# Mutating a minibinder against an Rrf2 family regulator

The target was an Rrf2 family transcriptional regulator from Armatimonadota.

Target sequence: MISSRGKYATRALLHLAQREGQAPVSIQEISERQVIPLKFLEQILLTLKQAGFVTSRKGPGGGYQLAKSATKISLGEVVRVFEGPLALVSCASVTRFGECGCPHPEVCGLREVWIEARHALAQVLDLTTFADIVQRQSHLEAGHHAIHDFSI

Starting binder sequence: SPDEAAVQEFLNELLDLLIDEEITDEQAAELLAEFVEENGYEEALREMAVDPDKAEYNRELFQGALRVINGQ

Structure prediction before any mutation:
């Protein structure tokens, strides 16, 4: 399961991706718009900065922005910063071999399925950029507005 | 430092619990103090508690843990 810090981090990055090409975004705007408590958001943004996903500017007109194009930031690489390796099950680790009860992990059919599931998850996350997520969200918003439009 | 990295890693777990409201700030400070004392990370904790490159809330938690360690 993705941690609460990881969920907040992906929401913060999505906000910055939506604002790409504009002035740096204040931490207060991110906190209010994404409903992330300010006290946790500062540490999350510092982690994203250390990982190379965001930059910051101090002073008037300062704030946060993406460090590189939203087309070059995958959801998978961000999730790994906060969660580490995408481990669906603890028994898929070689160092945790005894916990899964498999005497020979190289021939364990159940462990093979868990590895395949992790690869499928990683493929989805690694092929999905924040630019893709912005596009999906814009499409969904256009459909939502069309459904709720009162033109009576 | 490796000691600072270990302290930060433990704090990250506490932050998830704090976000989920499973523990209070006081409980987090007590758990962090215990972790630091058990592993001998007191000097790293002191450095992190005043490091301007740390998030303000994280520094407050480090300072809280120092108060617990020092009996304050």
């Amino acid at each position: 399961m993705i941690s609460s810090r990881g969920k907040y981090a992906t929401r913060a990055l999505l906000h910055l991706a939506q604002r790409e090409g504009q002035a740096p975004v204040s931490i207060q705007e991110i906190s209010e718009r994404q409903v992330i408590p300010l006290k946790f958001l500062e540490q999350i943004l510092l982690t994203l900065k250390q990982a190379g996903f965001v930059t910051s500017r101090k002073g008037p007109g300062g704030g946060y922005q993406l460090a590189k194009s939203a087309t070059k930031i995958s959801l998978g690489e961000v999730v790994r910063v906060f969660e580490g390796p995408l481990a669906l099950v603890s028994c898929a680790s070689v160092t945790r071999f005894g916990e899964c009860g498999c005497p020979h992990p190289e021939v364990c059919g159940l462990r093979e399925v868990w590895i395949e599931a992790r690869h499928a998850l990683a493929q989805v996350l690694d092929l999905t950029t924040f630019a893709d997520i912005v596009q999906r969200q814009s499409h969904l918003e256009a459909g939502h507005h069309a459904i709720h439009d009162f033109s009576i | 430092s490796p000691d600072e990295a270990a302290v930060q890693e433990f704090l990250n777990e506490l932050l998830d619990l704090l976000i989920d409201e499973e523990i209070t700030d006081e409980q987090a400070a007590e758990l962090l103090a215990e972790f630091v004392e058990e592993n001998g990370y007191e000097e790293a904790l002191r450095e992190m508690a005043v490091d301007p490159d740390k998030a303000e809330y994280n520094r407050e938690l480090f300072q809280g843990a120092l108060r617990v360690i020092n009996g304050q």

All structures and changes in binding were computed, and none was checked by measurement.

## Round 1

The binder mutations N12→W, L15→I, D16→N and Y57→V were together predicted to be very harmful relative to the starting design, which remained the reference. Originally, binder N12, L15 and D16 in helix 1 all met target R5, with D16 forming a salt bridge, while Y57 in helix 4 lay against target K39 and F40. The variant could not be placed reliably, so removal of the charge at 16 was only one possible cause.

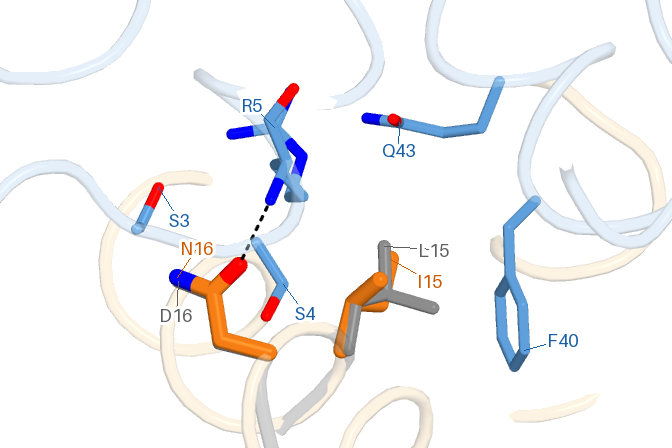
Binder mutations L15→I and D16→N near target R5, F40 and Q43, with old side chains gray, new ones orange and target residues blue. Throughout, dashed lines are the polar contacts of just the one model drawn; the text counts only contacts that most of the models share.

## Round 2

Combining N12→A, D16→A, L18→V and E56→Y was also predicted to be strongly harmful. No dependable complex emerged. Alanine could not reproduce the salt bridge to target R5, and valine might have fallen short of target F40, which binder L18 had reached from helix 1.

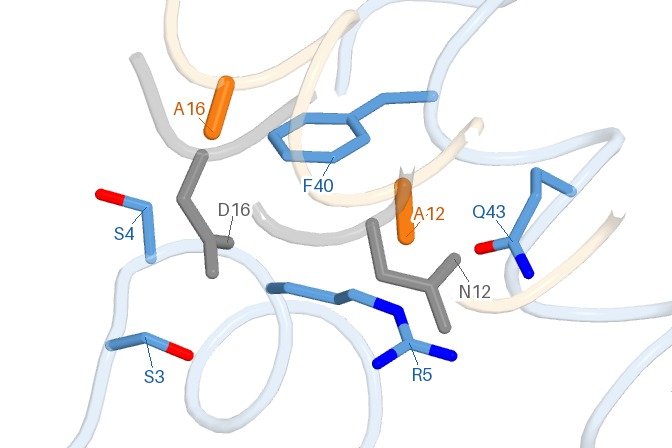
Binder D16→A and N12→A beside target S4, R5 and Q43.

## Round 3

For N12→D, L18→K, Y57→M and N58→S, the predicted effect was severely harmful. The binding arrangement became uncertain. Binder L18 and Y57 had both rested against target F40, and a charged lysine plausibly suited that ring poorly, although no mutation could be blamed individually.

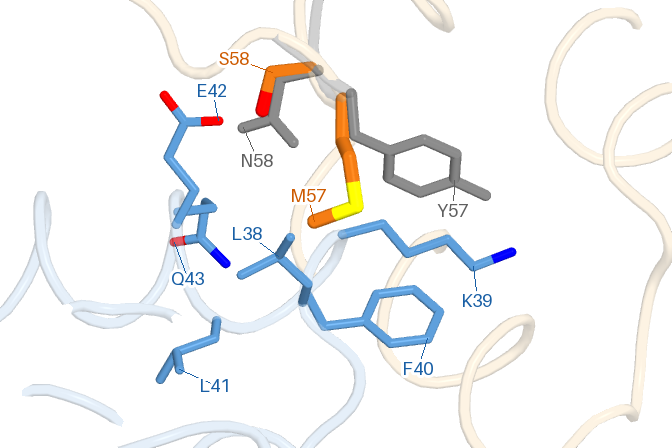
Binder Y57→M and N58→S, overlaid on the reference pose, with target K39, F40 and Q43.

## Round 4

On its own, N58→S was predicted to be helpful, and this variant became the reference. In helix 4, the asparagine had simply leaned against target Q43, whereas serine formed a hydrogen bond with it. Binder Q8 also gained a hydrogen bond to that glutamine. The shorter side chain may have offered better geometry for pairing with the target's amide.

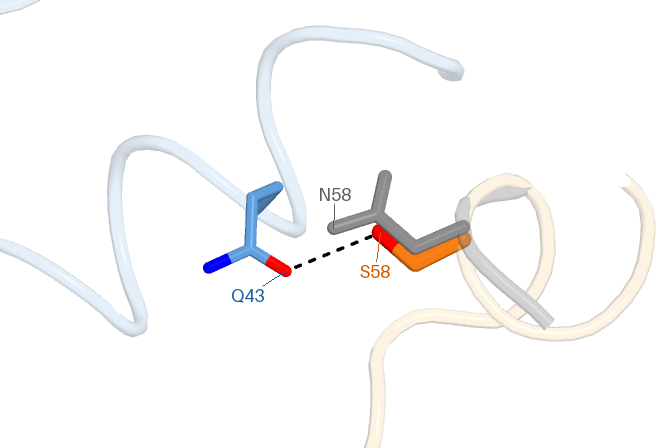
Binder N58→S next to target Q43.

## Round 5

The helix 1 mutation I19→W was predicted to be highly harmful. Isoleucine had nestled among target S4, R5, Y8 and F40, but with tryptophan the binder found no convincing position. The large, rigid indole probably did not fit that space.

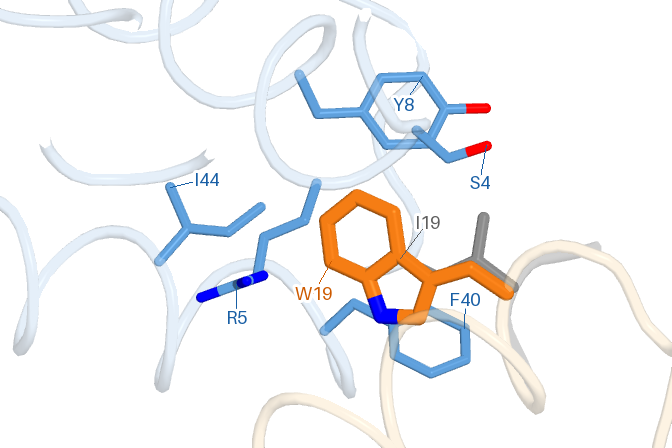
Binder I19→W among target S4, R5, Y8, F40 and I44.

## Round 6

The prediction for L18→A was a very harmful change. Alanine still contacted target F40, as leucine had, and binder D25 gained a salt bridge to target K39. A methyl group presumably covered too little of the aromatic ring for the new ion pair to compensate.

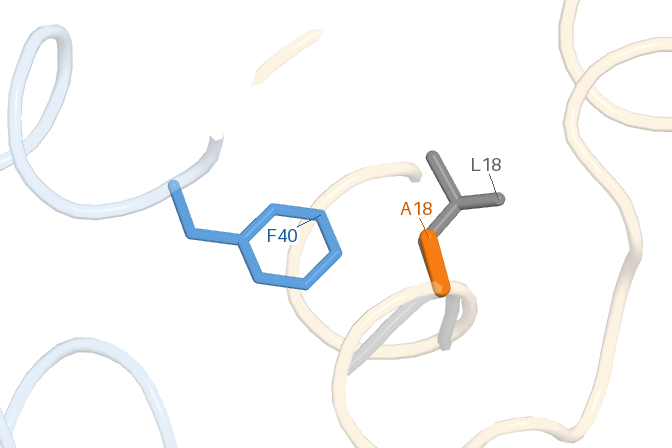
Binder L18→A beside target F40.

## Round 7

K54→L, in a binder loop, was predicted to be harmless, with about the same result as the reference, and was not carried forward. Lysine had only grazed target E42 and L46, and leucine merely brushed L46. The position seemed too peripheral for a hydrophobic side chain to add much.

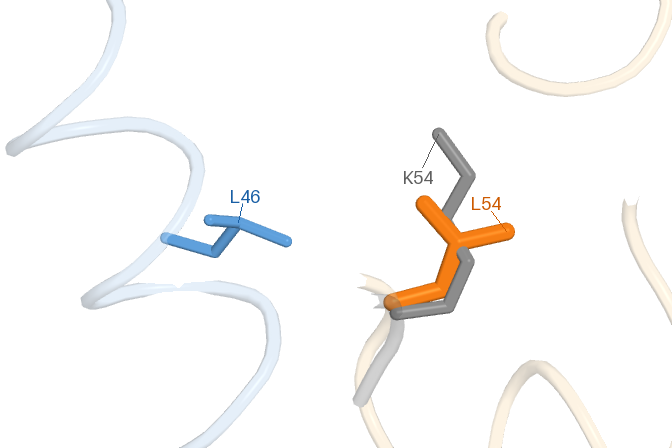
Binder K54→L near target L46.

## Round 8

Together, the helix 1 mutations A5→E, N12→D, E13→K and L15→Y were predicted to be helpful, and they joined S58 in a new reference. Binder Y15 lay against target R5, F40 and Q43, as leucine had, and D12 retained the backbone hydrogen bond to target R5. Binder E5 and K13 made no persistent contact, and Q8 lost its hydrogen bond to target Q43.

The contacts did not readily explain the gain. Tyrosine may have filled its site better, or aspartate may have complemented the target's arginine, but neither was tested alone.

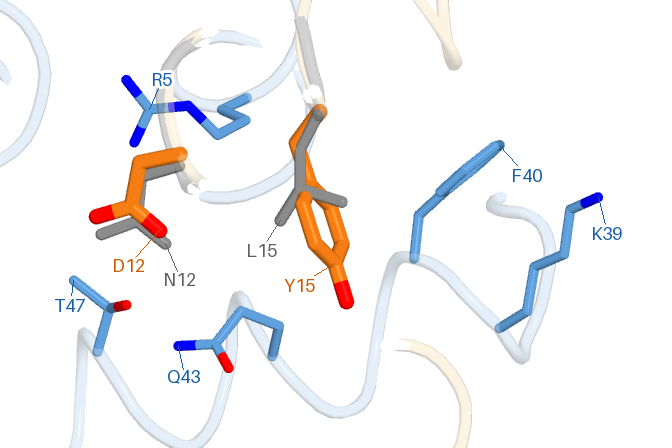
Binder L15→Y and N12→D with target R5, F40 and Q43.

## Round 9

In the loop before helix 4, A55→L was predicted to be severely harmful. Alanine had sat against target E42 and Q43, while the leucine variant gave no trustworthy arrangement. Crowding against this polar stretch of target helix was a likely reason.

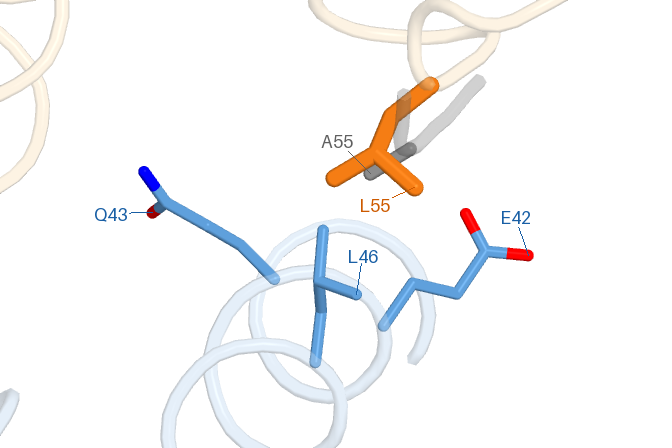
Binder A55→L near target E42, Q43 and L46.

## Round 10

The set D16→E, I19→G, K54→I and S58→D came out as strongly harmful in the prediction. Its contacts could not be assigned. Glycine removed the side chain that had reached target Y8 and F40 and may have loosened helix 1, while the mutations at 16 and 58 could have disturbed hydrogen bonds to target R5 and Q43.

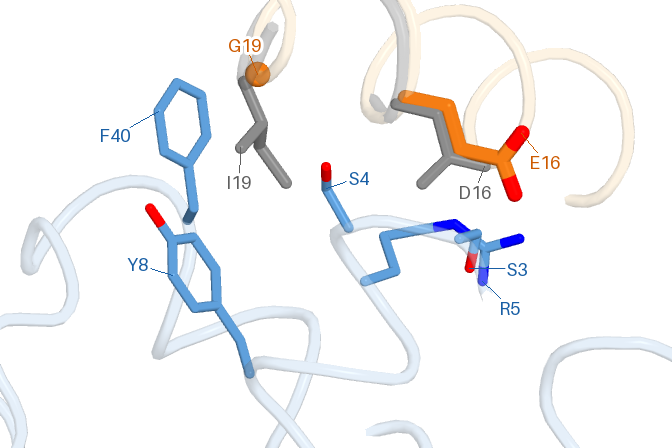
Binder I19→G and D16→E, superimposed on the reference pose, with target R5, Y8 and F40.

## Round 11

Introducing L18→F, D20→L, D25→Y and Y57→E was predicted to be very harmful. The modelled complex was too uncertain to interpret. Leucine lacked the polar group with which binder D20 had hydrogen-bonded to target S4, and glutamate lacked the ring that had met target K39 and F40. Either loss could have contributed.

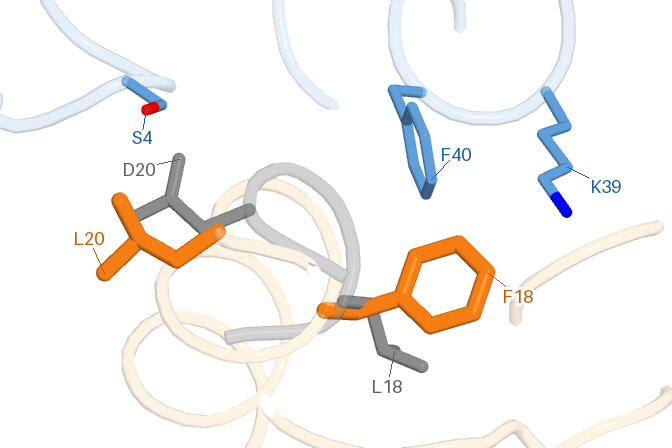
Binder D20→L and L18→F, laid over the reference pose, with target S4, K39 and F40.

## Round 12

A large harmful effect was predicted for I19→T. Threonine kept contact with target R5 and F40 but lost S4 and Y8. Neighbouring hydrogen bonds shifted too: binder D12 and D16 lost their backbone-mediated bonds with target R5, while D12 gained one to target Q43 and D20 one to the backbone of target S4. Isoleucine's hydrophobic bulk apparently helped to seat the whole helix.

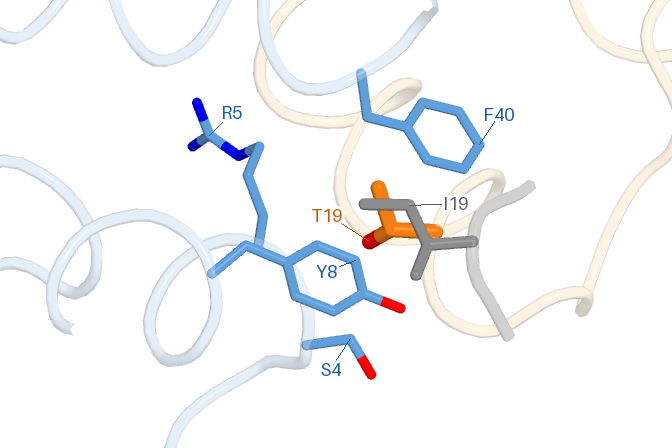
Binder I19→T among target S4, R5, Y8 and F40.

## Round 13

Q8→R, D20→E, D25→I and Y57→F were jointly predicted to be highly harmful. Yet binder E20 still hydrogen-bonded to target S4, F57 still met target K39 and F40, and position 25 in helix 2 still skimmed target K39. Binder R8 even gained a hydrogen bond to target Q43. These contacts left the decline unexplained.

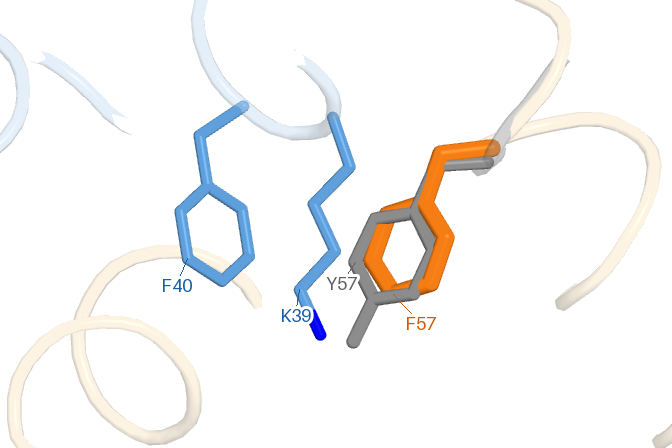
Binder Y57→F beside target K39 and F40.

## Round 14

With Y15→H, D16→S, I19→Y and D25→S, the prediction was again very harmful. No reliable binding geometry was found. Serine gave up the charge facing target R5, and tyrosine at 19 may have crowded its site, as suspected for tryptophan, but these effects could not be separated.

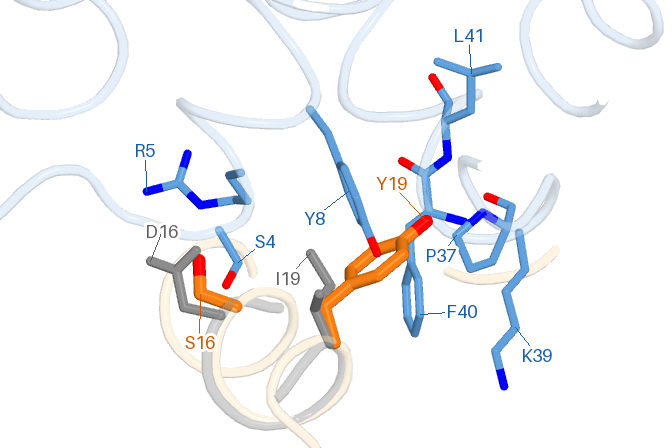
Binder I19→Y and D16→S, mapped onto the reference pose, with target R5, Y8 and F40.

## Round 15

By itself, D16→L was predicted to be severely harmful. Leucine still touched target R5 but formed neither the salt bridge nor the hydrogen bond to its backbone, and binder Y15 lost its contact with that arginine. The carboxylate therefore seemed to supply an anchor that a nonpolar group of similar shape could not.

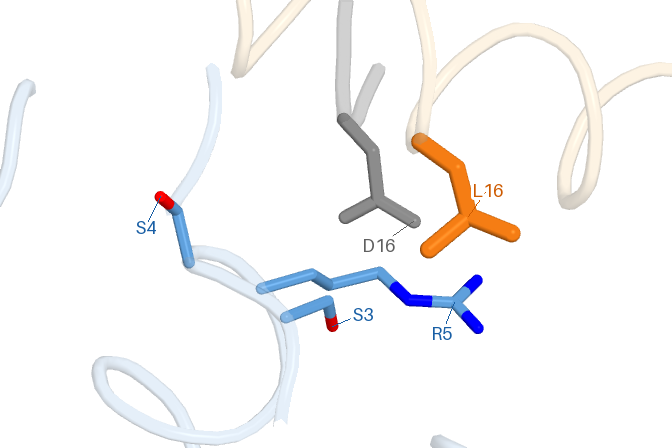
Binder D16→L beside target S3, S4 and R5.

## Round 16

The combination of D12→N, I19→M, S58→T and N70→E was predicted to be strongly harmful. Methionine kept isoleucine's partners and also reached target I44, binder T58 kept the hydrogen bond to target Q43, and E70 made no lasting contact. However, binder positions 12 and 16 lost their backbone-mediated hydrogen bonds with target R5, which may have outweighed the wider hydrophobic contact.

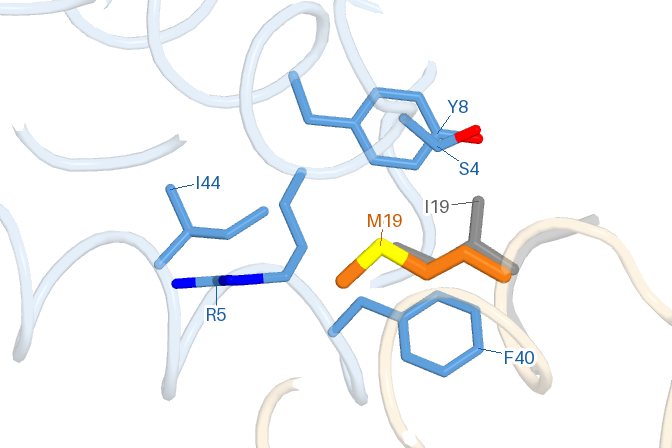
Binder I19→M among target S4, R5, Y8, F40 and I44.

## Round 17

In helix 4, E56→Q was predicted to be harmless but brought no clear gain, so the reference stood. Glutamine removed a negative charge close to target E42 and preserved the backbone hydrogen bond to it. The apparent repulsion had probably cost little.

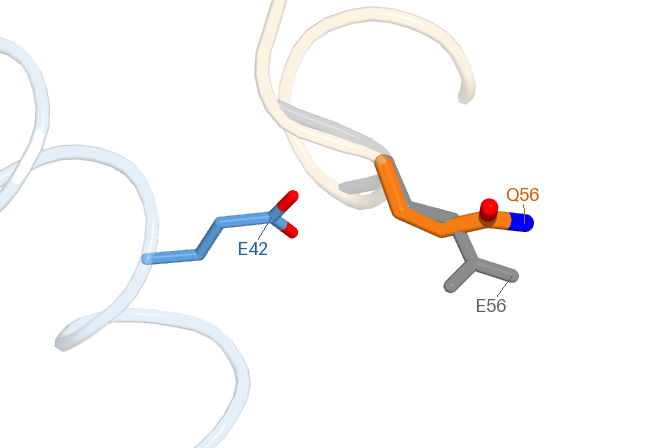
Binder E56→Q next to target E42.

## Round 18

L18→Q was predicted to be very harmful and was not kept. As with alanine, contact with target F40 persisted and binder D25 gained a salt bridge to target K39. Glutamine offered length, but its polar amide was presumably a poor substitute for leucine against the ring.

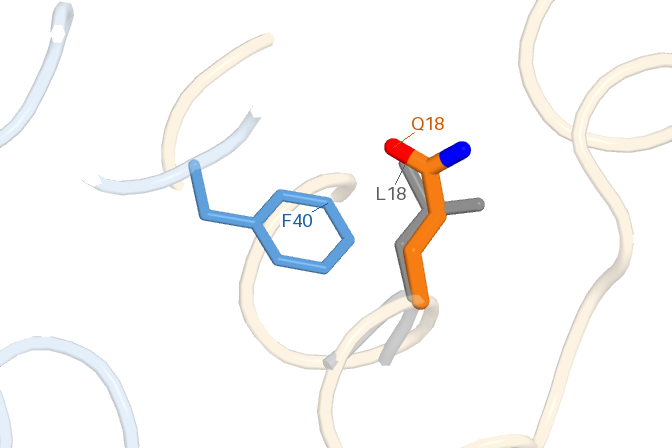
Binder L18→Q beside target F40.

## The resulting design

The best design was the reference from round 8, carrying A5→E, N12→D, E13→K, L15→Y and N58→S. It was predicted to be far better than the start, with a confidently modelled interface.

Final binder sequence: SPDEEAVQEFLDKLYDLLIDEEITDEQAAELLAEFVEENGYEEALREMAVDPDKAEYSRELFQGALRVINGQ

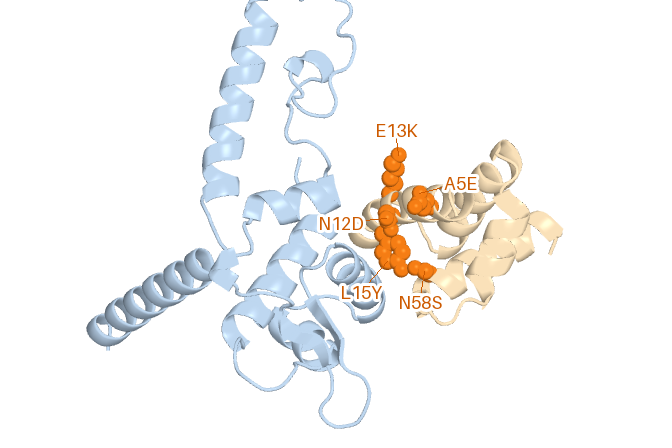
The whole final complex, with the target pale blue, the binder pale orange and side chains that differ from the start as orange spheres.

## What the predictions favored

In binder helix 1, the predictions favored aspartate at 16 to engage both the charge and the backbone of target R5. Around target F40 they favored well-fitted hydrophobic side chains, leucine at 18 and isoleucine at 19. Binder D12, Y15, D20 and Y57 also belonged to the interface, though these positions were only mutated in combinations. Near target Q43, small residues were preferred: alanine at 55 and a hydrogen-bonding serine at 58. Binder positions 54 and 56 each tolerated a substitution.

The changes to avoid were a nonpolar residue at 16, a small or polar one at 18, a polar or oversized one at 19, and added bulk at 55. New contacts elsewhere did not make up for disturbing the fit around target R5 and F40.